The target was a DUF3168 domain-containing protein from Thermomonosporaceae.

Target sequence: MAWTEDLLTGLAEHLAAHNIASWYPTGAFPASPPHPPVALRSLPNTPDRAYSLDAYVEVDTEDAGLADVTVAVQLQSRGTRDPSDVDDVADAAWEVLHGARMLTLGSGPSAVHTSLIYRRSTARLGVDGHGRYERSCNYYVLASRPNVYRPD

Starting minibinder: MKEEDRIVVRNFRALSRNFNKLIGEGLRGELSNAEFAEFLDLHLIAFPEVFELLEKVKENVKEEAREEQ

Predicted structure:
């Protein structure tokens, strides 16, 4: 399993464990999940409240011999046509992500051990074609990602 | 070294690396004072926790060294 997918899956599971989001590993989910669904890479068309997770690696290349990385994870949030609803959706995730310390995401060989997770920035993305408000939140995740050249 | 101790060492190293990057961002004026203060607080709160864990790592490594004699 790819490390980036392990990270994003671990974050989705963390949100689900705290009853913030509903996570369906196969991608298919019921019409009315108990919490806003979280999807990887893109928001689902329904329901109104939803999350998506995507990652881009912000690699610190100053020490090529070490596997330490800061990963930038974009948490995209959508609410209803009520302009304040998206803030409630985004803030619910913030409560369990911002300031998390020594958090292990996932389990077993797919576990991603993190030292700190925190929100670096947020931006309002306006409304979609159905009048629903969207908000982007960018989280830094401090972790280790070994590869064949940086195996530590 | 035990796997749980390796996790602590790696977490400390990742935290330290990002902290150094944050300090550089602050010195170069790339963050507002409010952003720098908040991010600094988040790291400063995390370090005591990892230091406590590193004390346990130190004790484990010392015990392992005694067993090698």

All structures were computed, and each effect came from comparing predicted interfaces, with nothing measured.

Step 1 made I7M, R13I, L22I and E25Q in the binder's first helix. I7 had rested on target H113, R13 and E25 had formed salt bridges to target D68/D152 and R120 respectively, and L22 had no steady contact. The swaps were predicted to weaken binding greatly, so the starting design remained the parent, the best so far. M7 still met H113, I22 grazed the target, I13 only packed and Q25 only hydrogen-bonded. Losing both residues' charge pairing probably hurt.

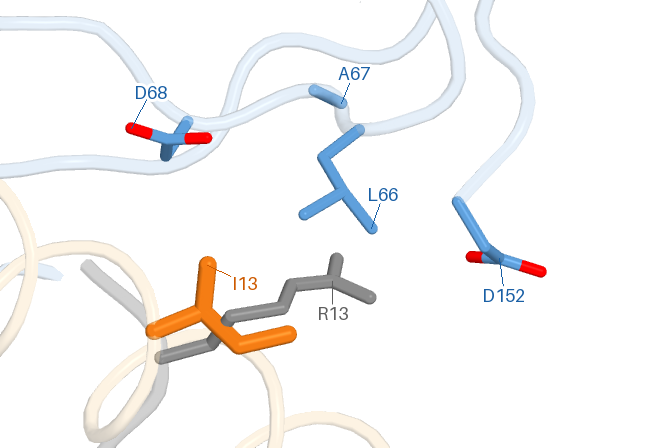
R13I near target L66, D68 and D152, with the old side chain gray, the new one orange and target residues blue. Throughout, dashed lines are the polar contacts of just the one model drawn; the text goes by what most predictions agree on, which may be fewer bonds.

Step 2 tried L42K and E49Y in the second helix, where L42 had leaned on target H98 and Y118 and E49 had paired with target R101. The variant came out far behind in the prediction, with no reliable pose. Burying a lysine at a nonpolar contact was one plausible cost.

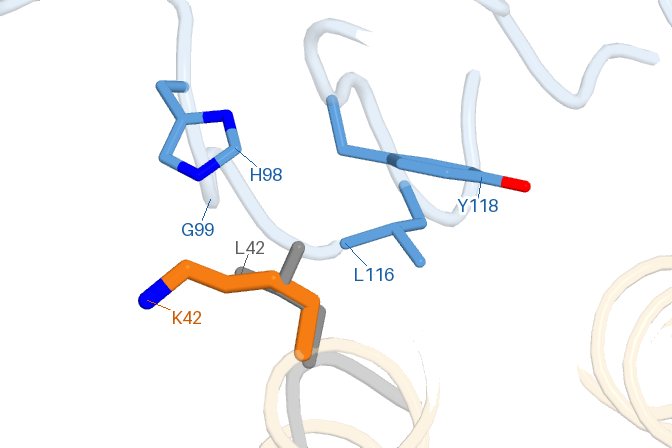
L42K beside target H98, L116 and Y118.

Step 3 combined E38M, replacing a hydrogen bond to target H98, with L42I at the neighboring nonpolar contact. This was expected to reduce affinity. I42 kept leucine's partners and added target G99, whereas M38 found no steady partner, making the lost hydrogen bond the likelier cause.

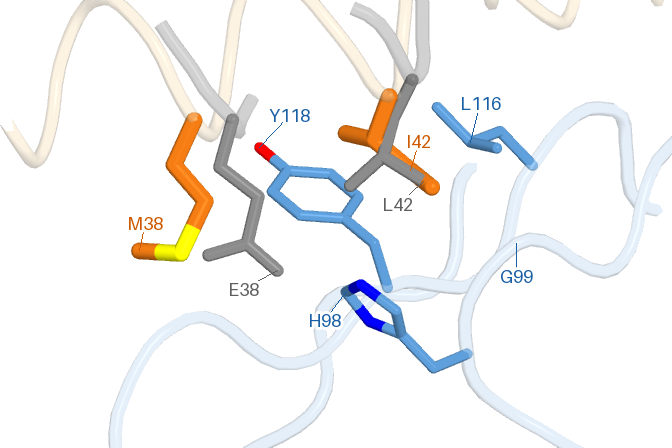
L42I and E38M near target H98, G99 and Y118.

Step 4 introduced I7S, K21A, E25Y and F39L. I7 had touched target H113, K21 and E25 had paired with target E58 and R120, and F39 had lain against target Y118 and R120. A much weaker binder was expected. No convincing complex emerged, perhaps because two salt bridges and some nonpolar bulk went at once.

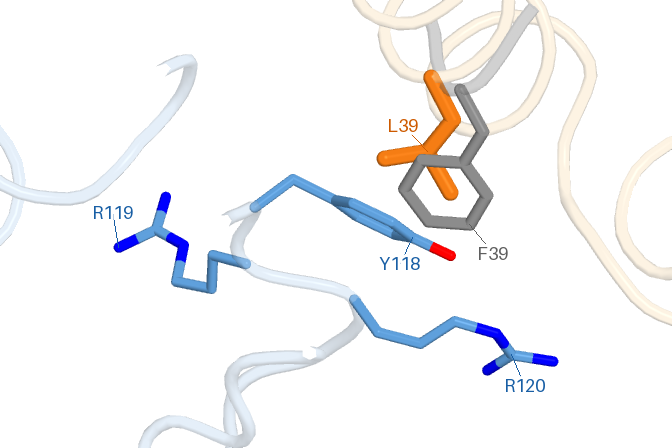
F39L beside target Y118 and R120.

In step 5, L42E and I45M replaced side chains resting on target H98/Y118 and R101, respectively. Predicted binding weakened sharply, and the binder could not be placed reliably. As with lysine, a charge at position 42 may have been costly to shield from water.

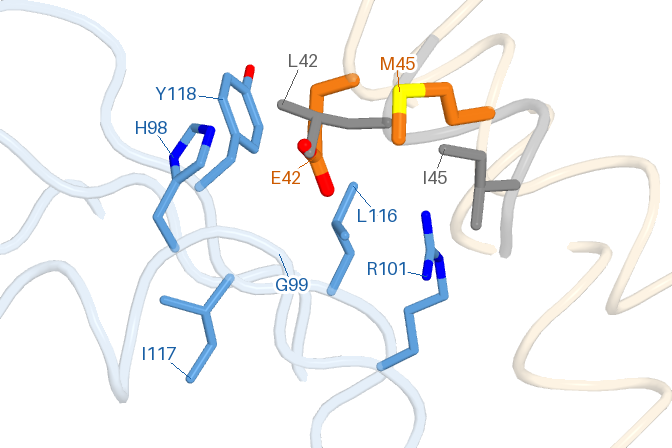
L42E and I45M near target H98, R101 and Y118.

Step 6 made I45D and V50I, where the old residues had contacted target R101 and M102, respectively. The pair came out ahead in the prediction and became the parent. D45 only brushed R101, I50 stayed on M102, and binder K21 lost its salt bridge. The larger isoleucine may have fitted M102 better, though the contacts offered no clear explanation.

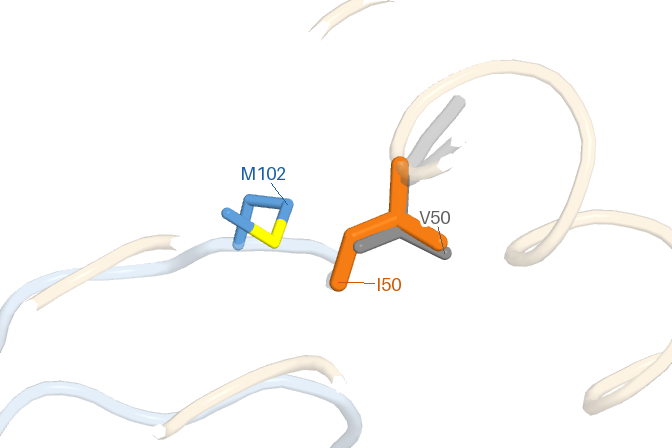
V50I against target M102.

Step 7 tested A14M and F39S. A14 had sat against target L142 and A143, and F39 against target Y118 and R120. Affinity was expected to fall steeply, and the pose became uncertain. Methionine may have crowded alanine's site, while serine could not replace an aromatic face.

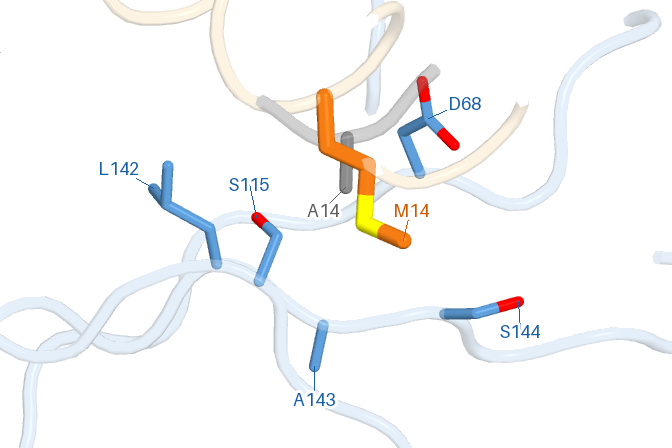
A14M near target D68, L142 and A143.

Step 8 paired R13L with A14Q. R13 had bonded to target D68 and the D152 backbone, and A14 occupied the site by target L142. The result was expected to be a weaker binder. Q14 gained hydrogen bonds to target S115 and S144, but L13 touched only target L66, and binder R10 left S144. The new bonds apparently did not repay those losses.

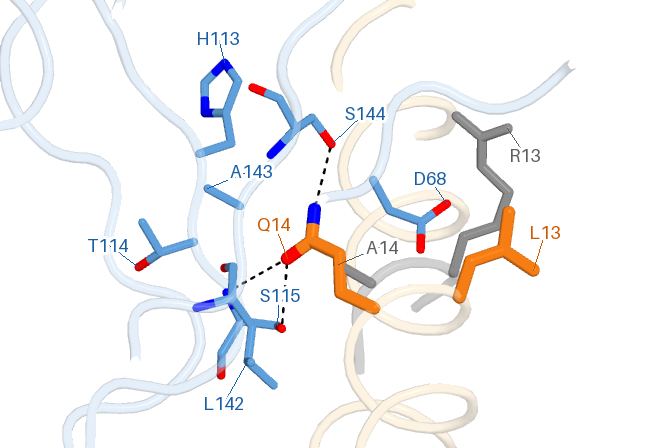
A14Q and R13L near target D68, S115, L142 and S144.

Step 9 brought N11L, A14V, E38D and L42V. N11 had touched target M102 and S115, A14 target L142 and A143, and both E38 and L42 target H98, with L42 also on Y118. Together they were predicted to strengthen binding, and all four were carried forward. L11 kept the backbone hydrogen bond to S115 and added target H113 and T114. V14 met target D68 and L142, D38 preserved the H98 bond, and V42 added target G99 and L116. Broader nonpolar packing probably helped, but no single swap could be credited.

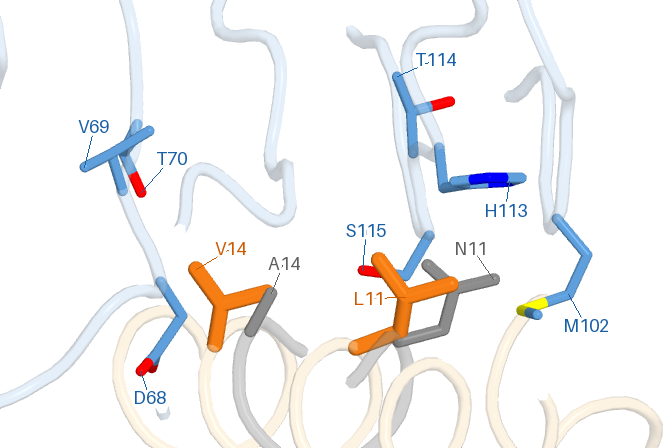
N11L and A14V near target D68, M102, H113 and S115.

Step 10 made N18S and L53F. N18 had hydrogen-bonded to target Y118 and touched target L142, while L53 lay on target M102. The swaps were expected to enhance affinity and formed the new parent. S18 kept only L142, F53 stayed on M102, and binder R10 gained target A67 and P146. An aromatic ring against methionine may have helped, or the smaller serine may have let the helix settle.

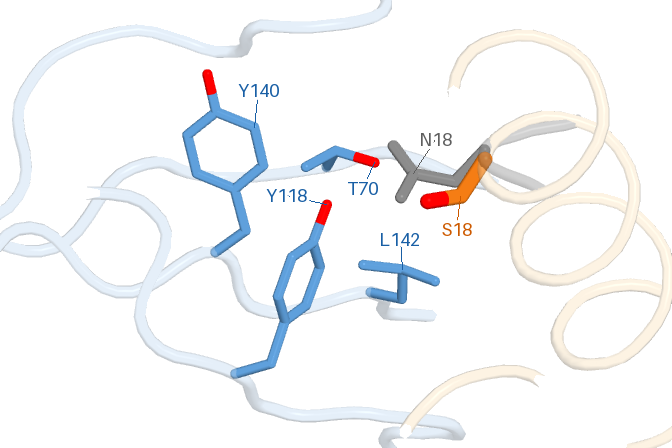
N18S near target Y118 and L142.

Step 11 tried L15N, S18R, D38R and F53V. L15 had contacted target L116 and L142, S18 also L142, D38 target H98, and F53 target M102. This set fell far behind in the prediction and lacked a dependable pose. Reduced nonpolar packing and two bulky positive side chains could each have contributed.

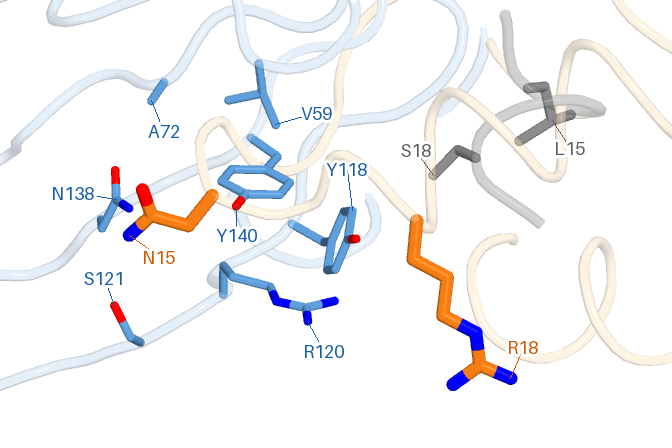
L15N and S18R, overlaid on the parent's pose, near target Y118, R120 and Y140.

Step 12 introduced V14Y and R17Y. V14 had nestled against target D68, V69 and L142, and R17 had bonded to D68's side chain and backbone. A large drop in affinity was predicted, with no settled binding mode. Tyrosine was probably too big for position 14 and could not supply R17's charge.

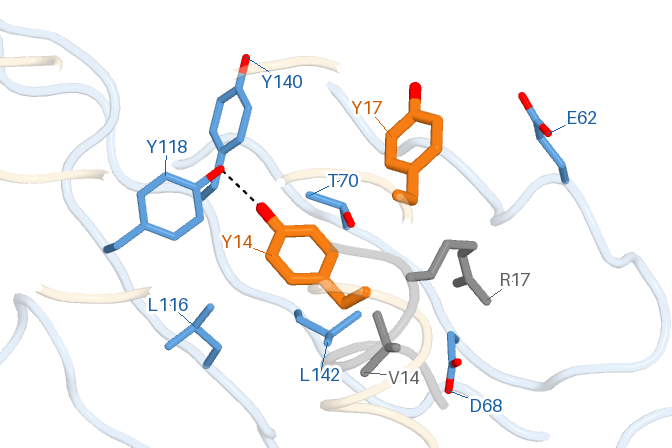
V14Y and R17Y near target D68, T70 and L142.

Step 13 made E49Y and I50L. Both old residues had touched target M102, and E49 had a salt bridge to target R101. Predicted binding was essentially unchanged, and the parent was kept. Y49 hydrogen-bonded to and lay against R101, perhaps compensating for the salt bridge, while L50 held M102. This tolerance pointed toward L42K as the problem in step 2, albeit in a different parent.

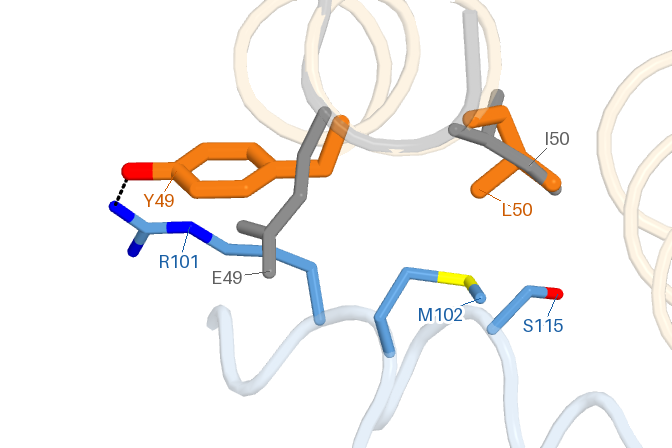
E49Y and I50L beside target R101 and M102.

Step 14 tested I7L and K21Y. I7 had rested on target H113, and K21 now paired with target D60. The variant was expected to be a weaker binder. L7 retained H113, but Y21 had no lasting contact, so the missing charge pair was a plausible cause.

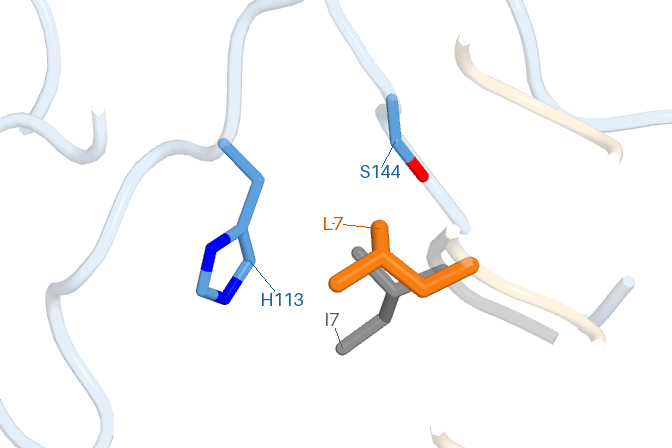
I7L near target H113 and S144.

Step 15 combined R10Q, E25K, V42E and I50V. R10 had bonded to target S144, P151 and D152, E25 had paired with target R120, V42 had sat among target H98, G99, L116 and Y118, and I50 on target M102. These swaps were predicted to weaken binding severely, leaving no credible pose. Likely costs included R10's lost charge, a lysine facing R120 and another charge at position 42.

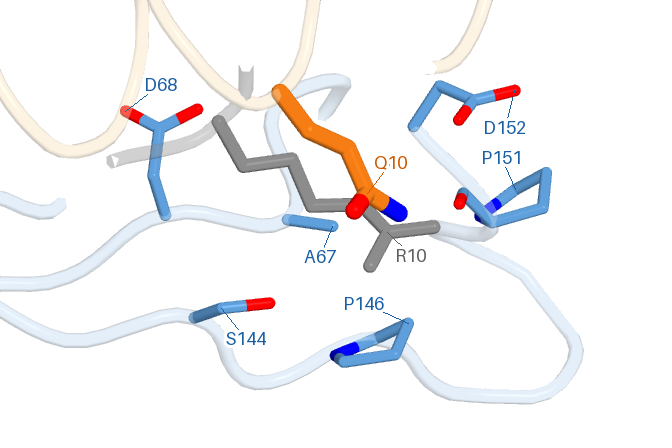
R10Q, overlaid on the parent's pose, near target S144, P151 and D152.

Step 16 made R13Y and E25A, replacing the partners of target D68 and R120. The design came out behind in the prediction. Y13 packed against target L66 and D68, A25 lost contact, and binder R6 and R10 also shed interactions. As in step 1, packing seemed a poor substitute for salt bridges.

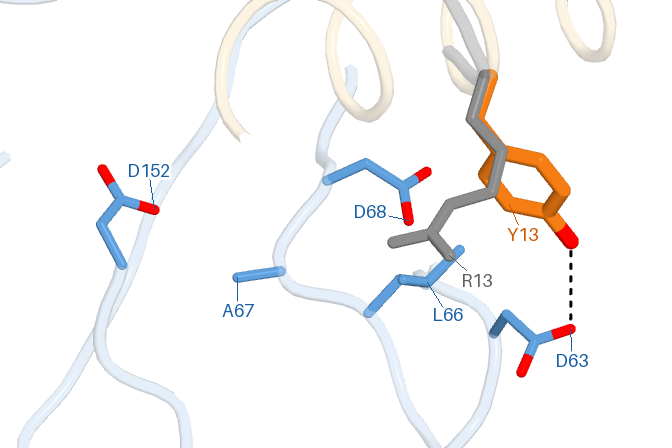
R13Y near target L66, D68 and D152.

Step 17 paired L15N with E25Y, altering the contact with target L116 and L142 and the salt bridge to target R120. Affinity was expected to drop heavily, and no trustworthy pose was found. Asparagine probably suited the two leucines poorly, compounding the lost charge.

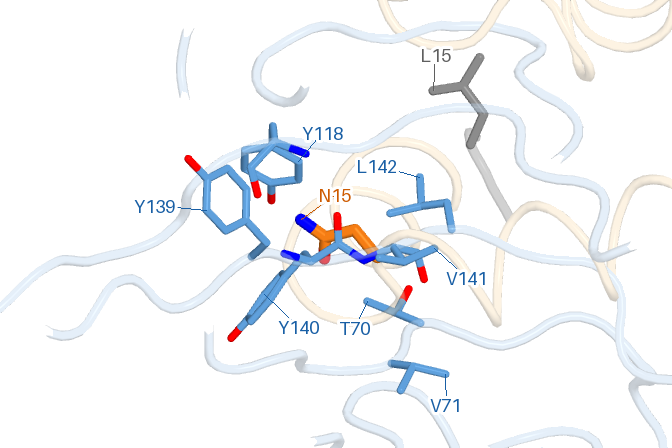
L15N, overlaid on the parent's pose, near target Y118, Y140 and L142.

Step 18 tried R17H and D38Q, whose old side chains had bonded to target D68 and H98, respectively. Weaker binding was predicted. H17 merely touched target T61, and Q38 met H98 without a hydrogen bond, suggesting that the charged originals were better partners.

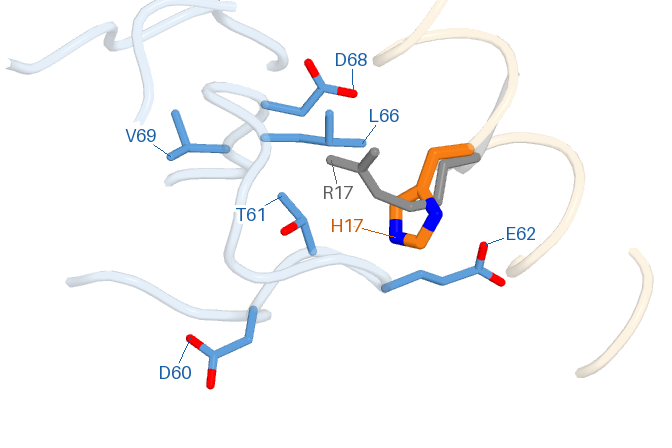
R17H near target T61 and D68.

Step 19 introduced R17K, F39H, I50L and F53L. R17 had gripped target D68, F39 had covered target Y118 and R120, and I50 and F53 had shared target M102. The set was expected to reduce affinity. K17 kept the salt bridge but traded the backbone bond for one to target T61, H39 added bonds to the target backbone at R119 and R120, and both leucines stayed on M102. Binder R10 and L11 lost some packing, but the contacts singled out no cause.

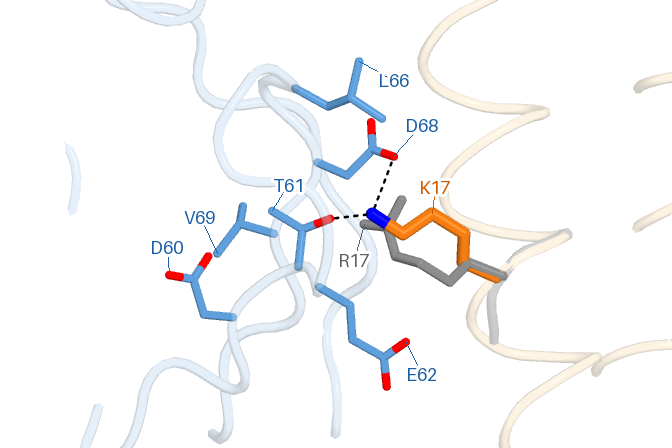
R17K near target T61 and D68.

The best design came from step 10 and carried N11L, A14V, N18S, E38D, L42V, I45D, V50I and L53F. It had a confidently modelled interface and was expected to be a much stronger binder than the start.

Final sequence: MKEEDRIVVRLFRVLSRSFNKLIGEGLRGELSNAEFADFLDVHLDAFPEIFEFLEKVKENVKEEAREEQ

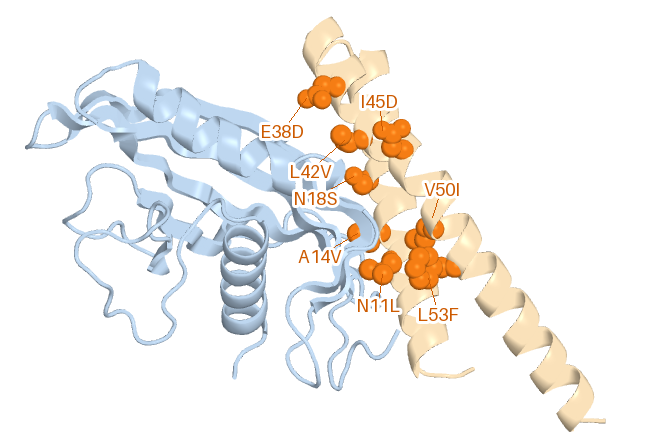
The final complex, with the target pale blue, the binder pale orange and side chains changed from the start as orange spheres.

The predictions favored nonpolar packing on the target's strands, flanked by matched charges, although swaps always came in groups, so individual preferences remained inferences. On the first helix, they favored leucine at 11 near target H113–S115, a small nonpolar residue at 14 and a small one at 18 against target L142, and leucine at 15 on target L116 and L142. Arginines at 10, 13 and 17 served target D152 and D68, with K21 facing target D60 and E25 facing target R120.

On the second helix, they favored an acid at 38 for target H98, phenylalanine at 39 on target Y118 and R120, a compact nonpolar residue at 42, and nonpolar side chains at 50 and 53 over target M102. Position 49 accepted glutamate or tyrosine beside target R101. The changes to avoid were a charge at 42, long or bulky side chains at 14, asparagine at 15, and loss of the charges facing target D60, D68, D152 and R120.